Editing a nanobody against a CarD family regulator

The site on this target, a CarD family transcriptional regulator from Anaeroplasma, posed a mixed chemical problem. Aliphatic side chains and a tyrosine ring lay alongside aspartates, amides and exposed backbone. A binder had to cover the nonpolar surface while giving hydrogen bond partners to any polar groups it shielded from water.

Target sequence: MYNVGDIVIYTLYGICTIQEETMRVFNGADAKYFVLVPLSDAKTRITIPAENPIILSRLHTLMNQDEAKDIIERIPFLENMWIDNDNQRKRDFSDIVKSGDREKILQMMKSIYTHASTLKNKGRKLHVSDEQCMRDGEKLILDELSYVLGKDRLLLAEEIKLKFNIDKD

Starting nanobody sequence: EVQLVESGGGVVQPGGSLRLSCVASRIIFNKNIVAWYRQTPGNQRDWLATITPAGVPIYADSVKGRFTVSRDNAKNTVYLQMNSLRPEDTALYYCRDANRGYWGQGTLVTVSS

Structure prediction before any mutation:
Amino acid sequence: MYNVGDIVIYTLYGICTIQEETMRVFNGADAKYFVLVPLSDAKTRITIPAENPIILSRLHTLMNQDEAKDIIERIPFLENMWIDNDNQRKRDFSDIVKSGDREKILQMMKSIYTHASTLKNKGRKLHVSDEQCMRDGEKLILDELSYVLGKDRLLLAEEIKLKFNIDKD
Amino acid sequence: EVQLVESGGGVVQPGGSLRLSCVASRIIFNKNIVAWYRQTPGNQRDWLATITPAGVPIYADSVKGRFTVSRDNAKNTVYLQMNSLRPEDTALYYCRDANRGYWGQGTLVTVSS
């Protein structure tokens, strides 16, 4: 499934290389591990169990150029997923960020952005947890899209926000 | 069927240079992320460099400053320019389509006096 040298995205560590594969003793048995190195910090080493299904579900290969362009063009069609219950929303958004699912992350970001506009009209601010999920989603999405497309992060952020405002009835 | 073909390997003296090429027979290749690896007998393949369709490169620390990856999307070709070669750079060199997982057959580089 994954190999040494693969370029992957792993949760909030962002874009990483799989630097090496190693064996470690875990609970008295040999287990395979990957060592990931983030592109943003070549001195950080992240060791993950290579055969754990939960950890593997948070690991993604990068999009190619066409997939990256396509997901941006689909943003106007993403439906609002805002949940009024704060505790349920916090859990759901946290799970979306951890999943690395780009379309769900963009849907979450669009929902937060839209809700923030509603609150601004009433003189209110976003909940701290929603602001954090927005920042986390921005990091994940912009890191990948900037890398794959070779585009400036600020220009991409502006393009995405413009598409959040497009109403596709 | 997609086939990746590396070329440009050979024998070179320490301090010398070689330029490797990786070309695909069919493509979507110019839309994909391409990576270079090398392998010595009995060892895992070492990742060297990766380049995006937009031409953004990333290098392993072991080759940074000596190796340059580039691409010509019109020719469906990715290059690895290797300078200041050392005997420890002797290996079989592979390219890989990182989005599709395809490997080439490899090209041999030998650095010896």

Residues are numbered sequentially along each chain, not by an antibody scheme. Every structure and outcome here came from computational prediction, and none was measured in an assay. Each trial was built on and compared with the baseline, the best design up to that point.

Trial 1. N99H, in CDR3, was predicted to weaken binding greatly. The binder's N99 had hydrogen bonded to the backbone of target L62 and rested against target N64. With histidine, the nanobody could not be placed reliably. The larger ring may have been unable to reproduce the amide's geometry.

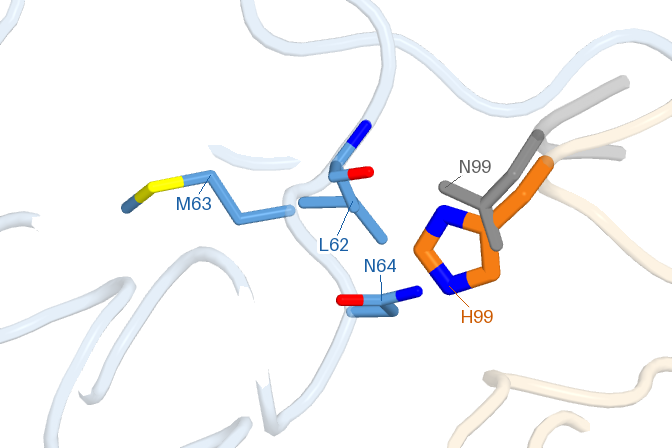
N99H is shown with the old side chain in gray, the new one in orange, and target L62, M63 and N64 in blue. The close-ups each come from a single predicted structure, whose polar contacts are dashed; the text counts only contacts that most of the models share.

Trial 2. P53S, in CDR2, sharply weakened predicted binding. The proline had lain against target Q65, and the serine variant gave no trustworthy complex. Proline restricts the backbone as well as offering a nonpolar surface, so the edit may have cost both loop shape and packing.

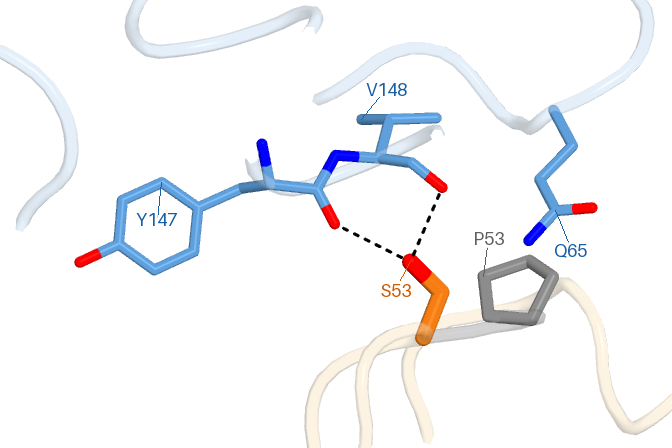
P53S is shown with target Q65, Y147 and V148.

Trial 3. K31Y/N32F/T50S was predicted to weaken binding severely. In CDR1, K31 had formed a salt bridge with target D66 and a backbone hydrogen bond with target Q65, while N32 bonded to target N64. In CDR2, T50 had touched target I7. No dependable pose emerged. Aromatic rings plausibly suited the polar patch poorly, but the edits could not be judged separately.

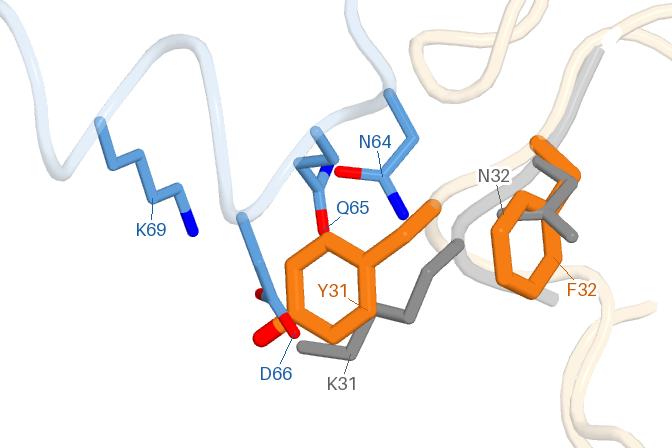
K31Y and N32F are laid onto the baseline's pose beside target N64, Q65, D66 and K69.

Trial 4. A98Q, in CDR3, was predicted to strengthen binding. Alanine had made no consistent contact, whereas glutamine reached target D6 and hydrogen bonded to the backbone of target I7. Its length and amide tip probably let it satisfy a strand that alanine could not reach. Elsewhere, binder T52 gained a bond to the backbone of target Y147, binder I58 met target I7, and framework Y37 moved its hydrogen bond from the backbone of target G5 to that of V4. A98Q entered the baseline.

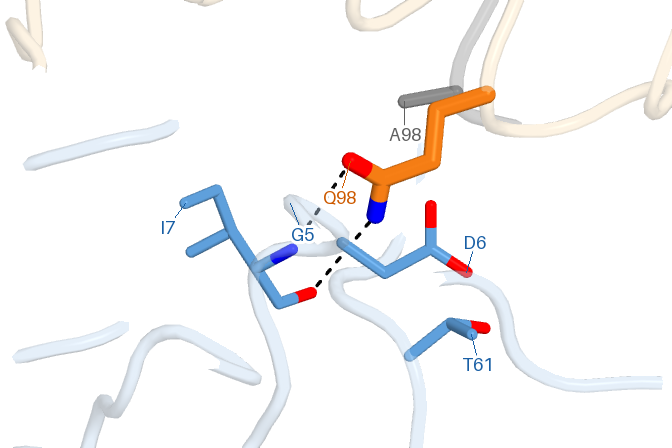
A98Q is shown with target G5, D6, I7 and T61.

Trial 5. K31S/N32D/I58N weakened binding in the prediction. S31 kept the backbone bond to target Q65 and replaced the salt bridge to D66 with a hydrogen bond, and D32 still bonded to target N64. In CDR2, I58 had packed against target I7 and L39, but asparagine only grazed L39 and Y147. Binder T52 and V56 also lost contacts with target Y147, as did A54 with target L149. A polar residue on this nonpolar patch was a plausible cause, though I58N was not tested alone.

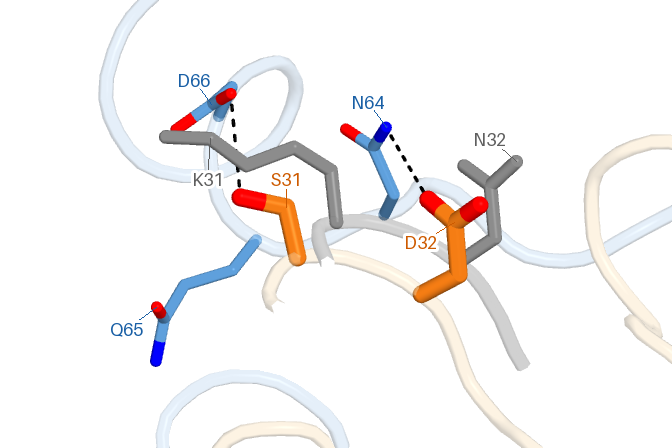
K31S and N32D are shown with target N64, Q65 and D66.

Trial 6. With V56I, in CDR2, binding was predicted to strengthen. Valine and isoleucine both leaned on target Y147, so the contacts did not explain the gain, although the extra carbon may have covered the ring more closely. The edit was carried forward with A98Q.

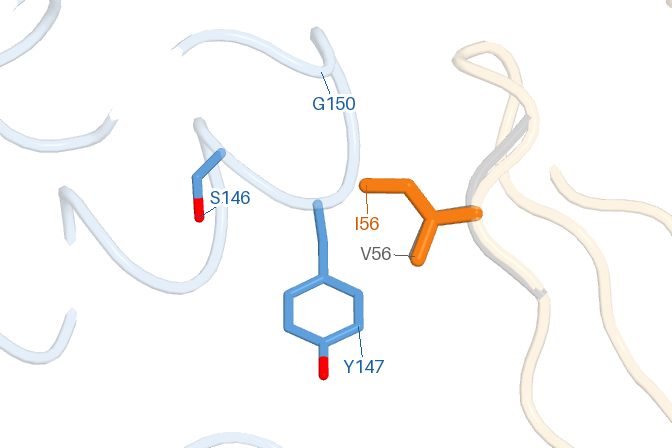
V56I is shown with target S146, Y147 and G150.

Trial 7. T52S, in CDR2, was predicted to weaken binding. Threonine had packed against target Y147 and hydrogen bonded to its backbone. The variant adopted a different pose, in which serine merely brushed target L39. Serine keeps the hydroxyl but lacks the methyl group, which may have helped seat the loop in this baseline.

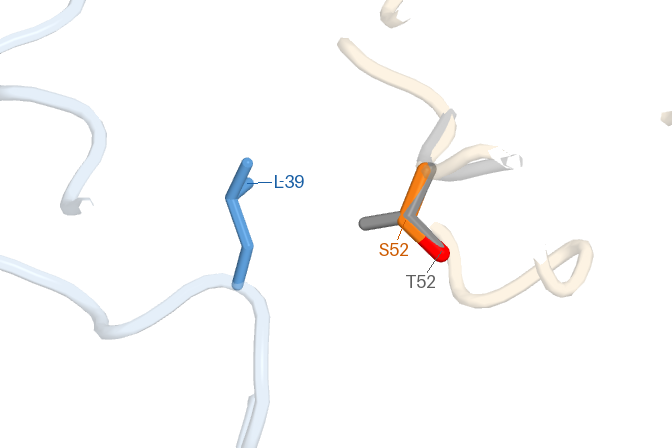
T52S is shown near target L39, with the old binder laid onto the new pose.

Trial 8. N99Y brought a large predicted weakening of binding. The baseline's asparagine had engaged target N64 and the backbone of L62, but no reliable arrangement was found with tyrosine. As with histidine, a ring seemed a poor substitute for the compact amide.

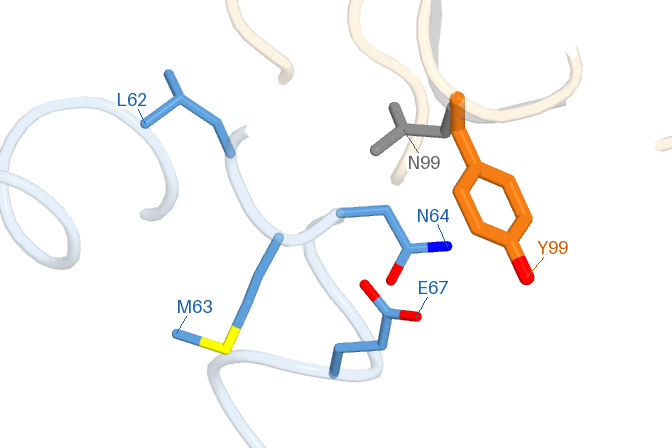
N99Y is laid onto the baseline's pose beside target L62, M63, N64 and E67.

Trial 9. K31S/N32D/T52S was predicted to strengthen binding. S31 again traded the salt bridge with target D66 for a hydrogen bond and kept its backbone bond to Q65, while D32 held target N64. S52 preserved threonine's contacts with target Y147, and the backbones of binder S52 and I56 now bonded to that tyrosine too. T52S alone had been unfavorable on the same baseline, and K31S/N32D had been unfavorable alongside I58N, so an edit's value appeared to depend on its companions. All three entered the baseline together.

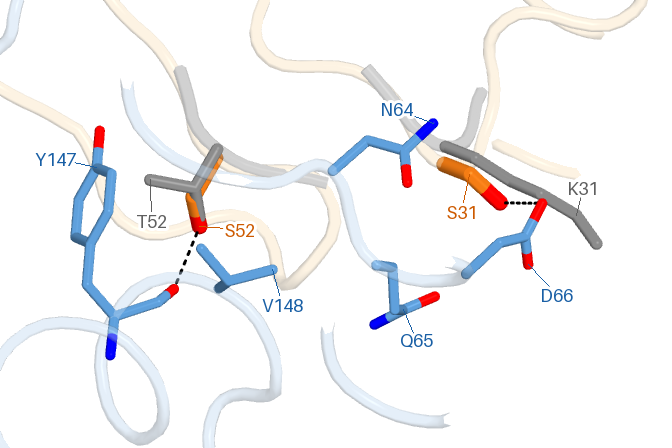
K31S and T52S are shown with target N64, Q65, D66, Y147 and V148.

Trial 10. For I51L/I56T/N99D, the prediction was much weaker binding. The nanobody took up another pose, where L51 had no lasting contact and T56 had left target Y147 to skim target I54. D99 abandoned target L62 and N64 for target R58 and K98, forming a salt bridge with the arginine. The new charge pair evidently did not make up for the original interface, and no single edit could be blamed.

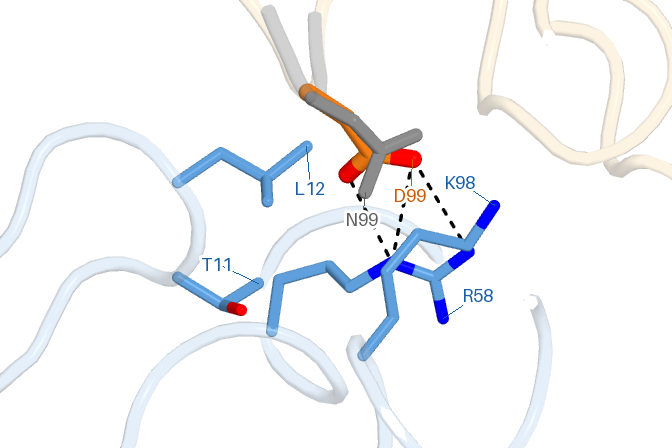
N99D is shown with target T11, L12, R58 and K98, with the old binder laid onto the new pose.

Trial 11. S52W was predicted to weaken binding. Tryptophan spread across target I7, I15, L62, Y147 and V148, but gave up serine's hydrogen bonds to Y147. The neighboring binder residues loosened too: P53 left target V148, A54 left target L149, and I56 lost its backbone bond to target Y147. Broader nonpolar contact apparently did not repay disturbing the loop.

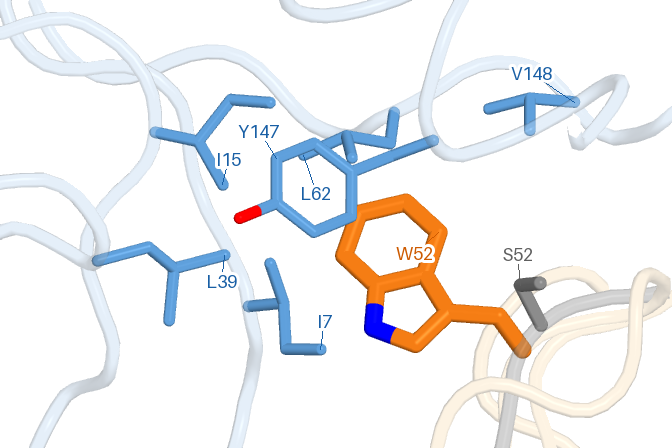
S52W is shown with target I7, I15, L39, L62, Y147 and V148.

Trial 12. S52H weakened predicted binding by a wide margin. Histidine still touched target Y147 and bonded to its backbone, but the bond from the binder's own backbone at position 52 disappeared. Binder I56 and I58 stopped packing against Y147, and P53 left target V148. Bulk again seemed to unsettle CDR2, perhaps without the partial compensation of tryptophan's packing.

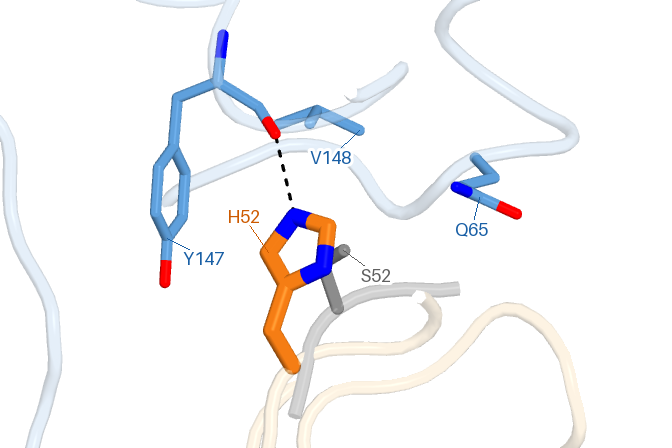
S52H is shown with target Q65, Y147 and V148.

Trial 13. S31L/D32E/T50S was predicted to weaken binding greatly. L31 lost the bonds to target Q65 and D66, and E32 scarcely met target N64. S50 stayed on target I7 and gained a bond to the backbone of G5, but binder N99 lost its bond to target L62, and S52 its backbone bond to target Y147. Losing the polar CDR1 contacts was a likely contributor, although the edits were not isolated.

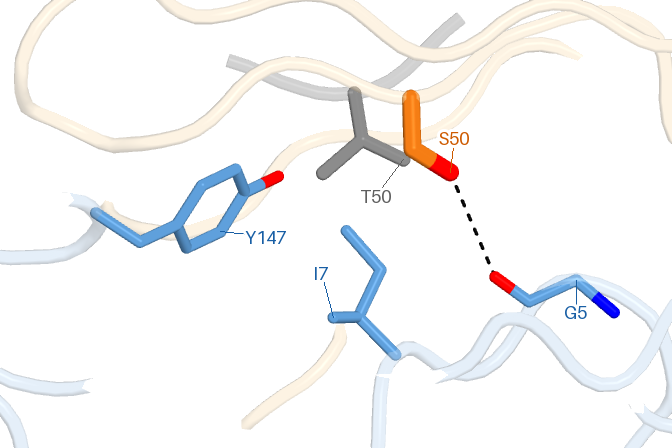
T50S is shown with target G5, I7 and Y147.

Trial 14. I33A, in CDR1, led to weaker predicted binding. Isoleucine had rested on target L62, while alanine made only glancing contact with target I7. Binder S52 also lost its hydrogen bonds to target Y147, and A54 left target L149. Despite new contacts from binder W47 and T50, the bulk of I33 seemed necessary, perhaps to support CDR2 as well.

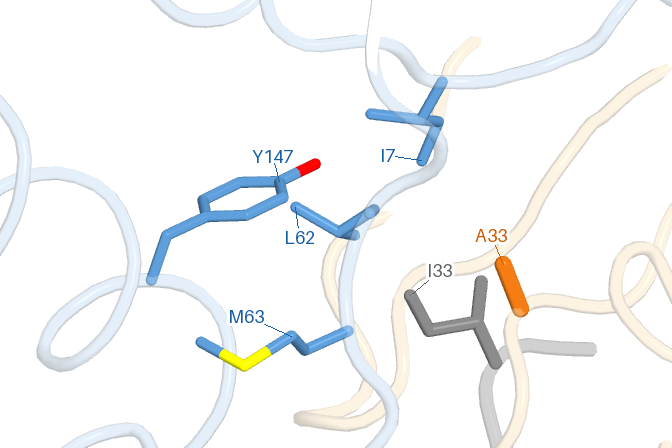
I33A is shown with target I7, L62, M63 and Y147.

Trial 15. T50I left predicted binding about the same. The side chain exchanged target I7 for L39 and Y147, and framework W47 gained target I7 and L39 while leaving G5. Binder S31 lost its hydrogen bond to target D66. Gains and losses may have cancelled, and the baseline kept T50.

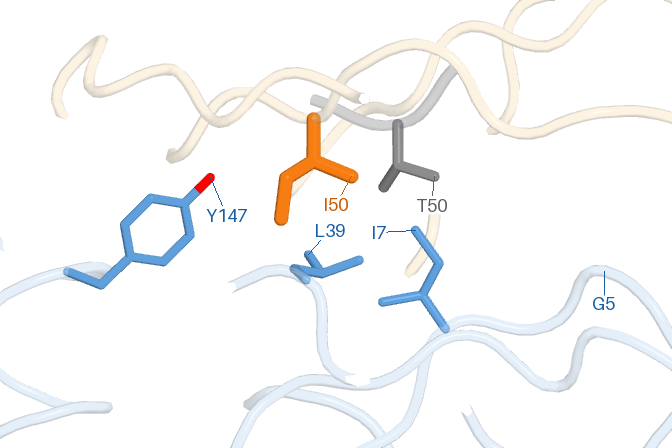
T50I is shown with target G5, I7, L39 and Y147.

Trial 16. I56Y was predicted to weaken binding. The new ring lay against target Y147 and reached G150, but the binder's backbone at positions 52 and 56 no longer bonded to Y147. Isoleucine had improved on valine here, so the position seemed to welcome modest aliphatic growth but not a ring this large.

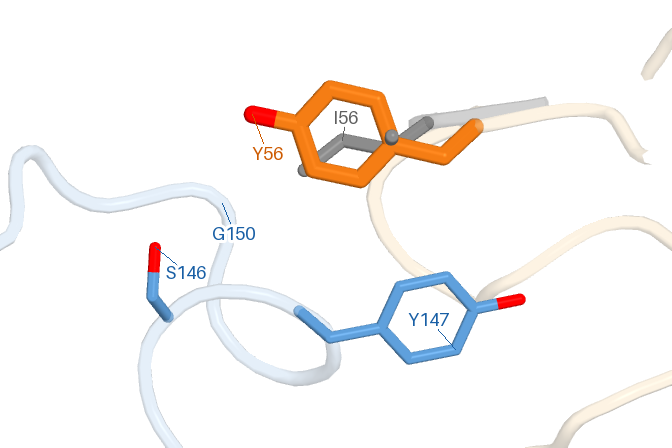
I56Y is shown with target S146, Y147 and G150.

Trial 17. With N99L, predicted binding weakened steeply. The pose changed, and leucine settled against target Y147, away from asparagine's partners L62 and N64. Leucine is close to asparagine in size, but its side chain cannot hydrogen bond, which suggested that polarity mattered here as well as shape.

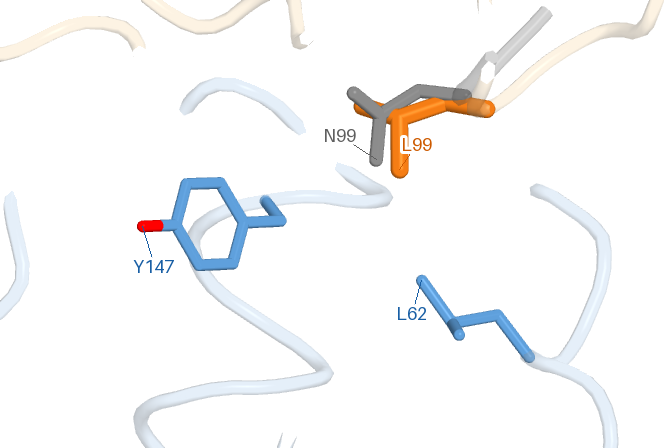
N99L is shown with target L62 and Y147, with the old binder laid onto the new pose.

Trial 18. N99M was predicted to weaken binding greatly. In a shifted pose, methionine touched target L62, Y147 and V148 without replacing asparagine's hydrogen bond. Binder S31 and D32 lost their bonds to target N64, Q65 and D66. N99 therefore seemed to help hold the nanobody where CDR1 could reach its partners.

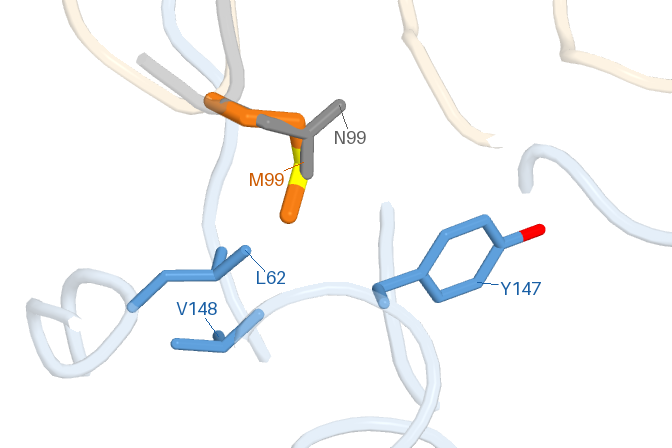
N99M is shown with target L62, Y147 and V148, with the old binder laid onto the new pose.

The best design overall came from trial 9 and carried K31S/N32D/T52S/V56I/A98Q. It was predicted to bind far more strongly than the starting nanobody, and its interface was modelled with confidence.

Final nanobody sequence: EVQLVESGGGVVQPGGSLRLSCVASRIIFNSDIVAWYRQTPGNQRDWLATISPAGIPIYADSVKGRFTVSRDNAKNTVYLQMNSLRPEDTALYYCRDQNRGYWGQGTLVTVSS

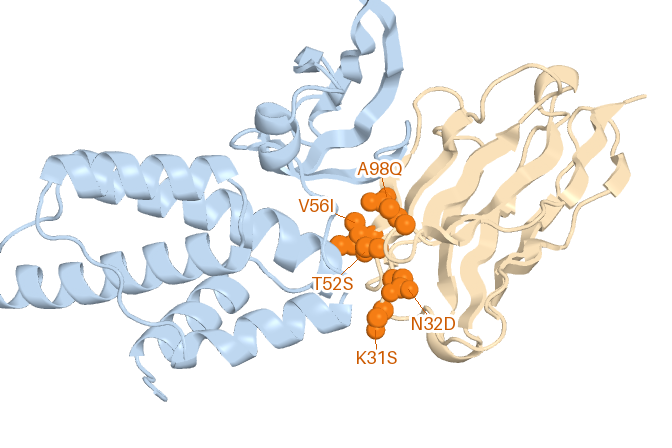
The whole final complex is shown with the target in pale blue, the binder in pale orange, and the side chains that differ from the start as orange spheres.

On the polar side of this site, the predictions favored well-placed hydrogen bonds. Binder N99, on the backbone of target L62, tolerated none of the replacements tried. A longer amide at Q98 reached the backbone of target I7, near the untested salt bridge from binder R96 to target D6. Short polar residues at binder positions 31 and 32 suited target N64, Q65 and D66 when combined with S52.

On the nonpolar side, the predictions favored a CDR2 loop fitted closely around target Y147, with a small hydroxyl residue at 52, proline at 53 and isoleucine at 56. They also favored binder I33 against target L62 and, less certainly, binder I58 against target I7 and L39, while position 50 accepted threonine or isoleucine. They argued against aromatic rings at 52, 56 or 99, nonpolar replacements for N99, shrinking I33 and, on the evidence of combined edits only, bulky residues at 31 and 32. Extra packing was generally disfavored when it displaced hydrogen bonds involving the backbone.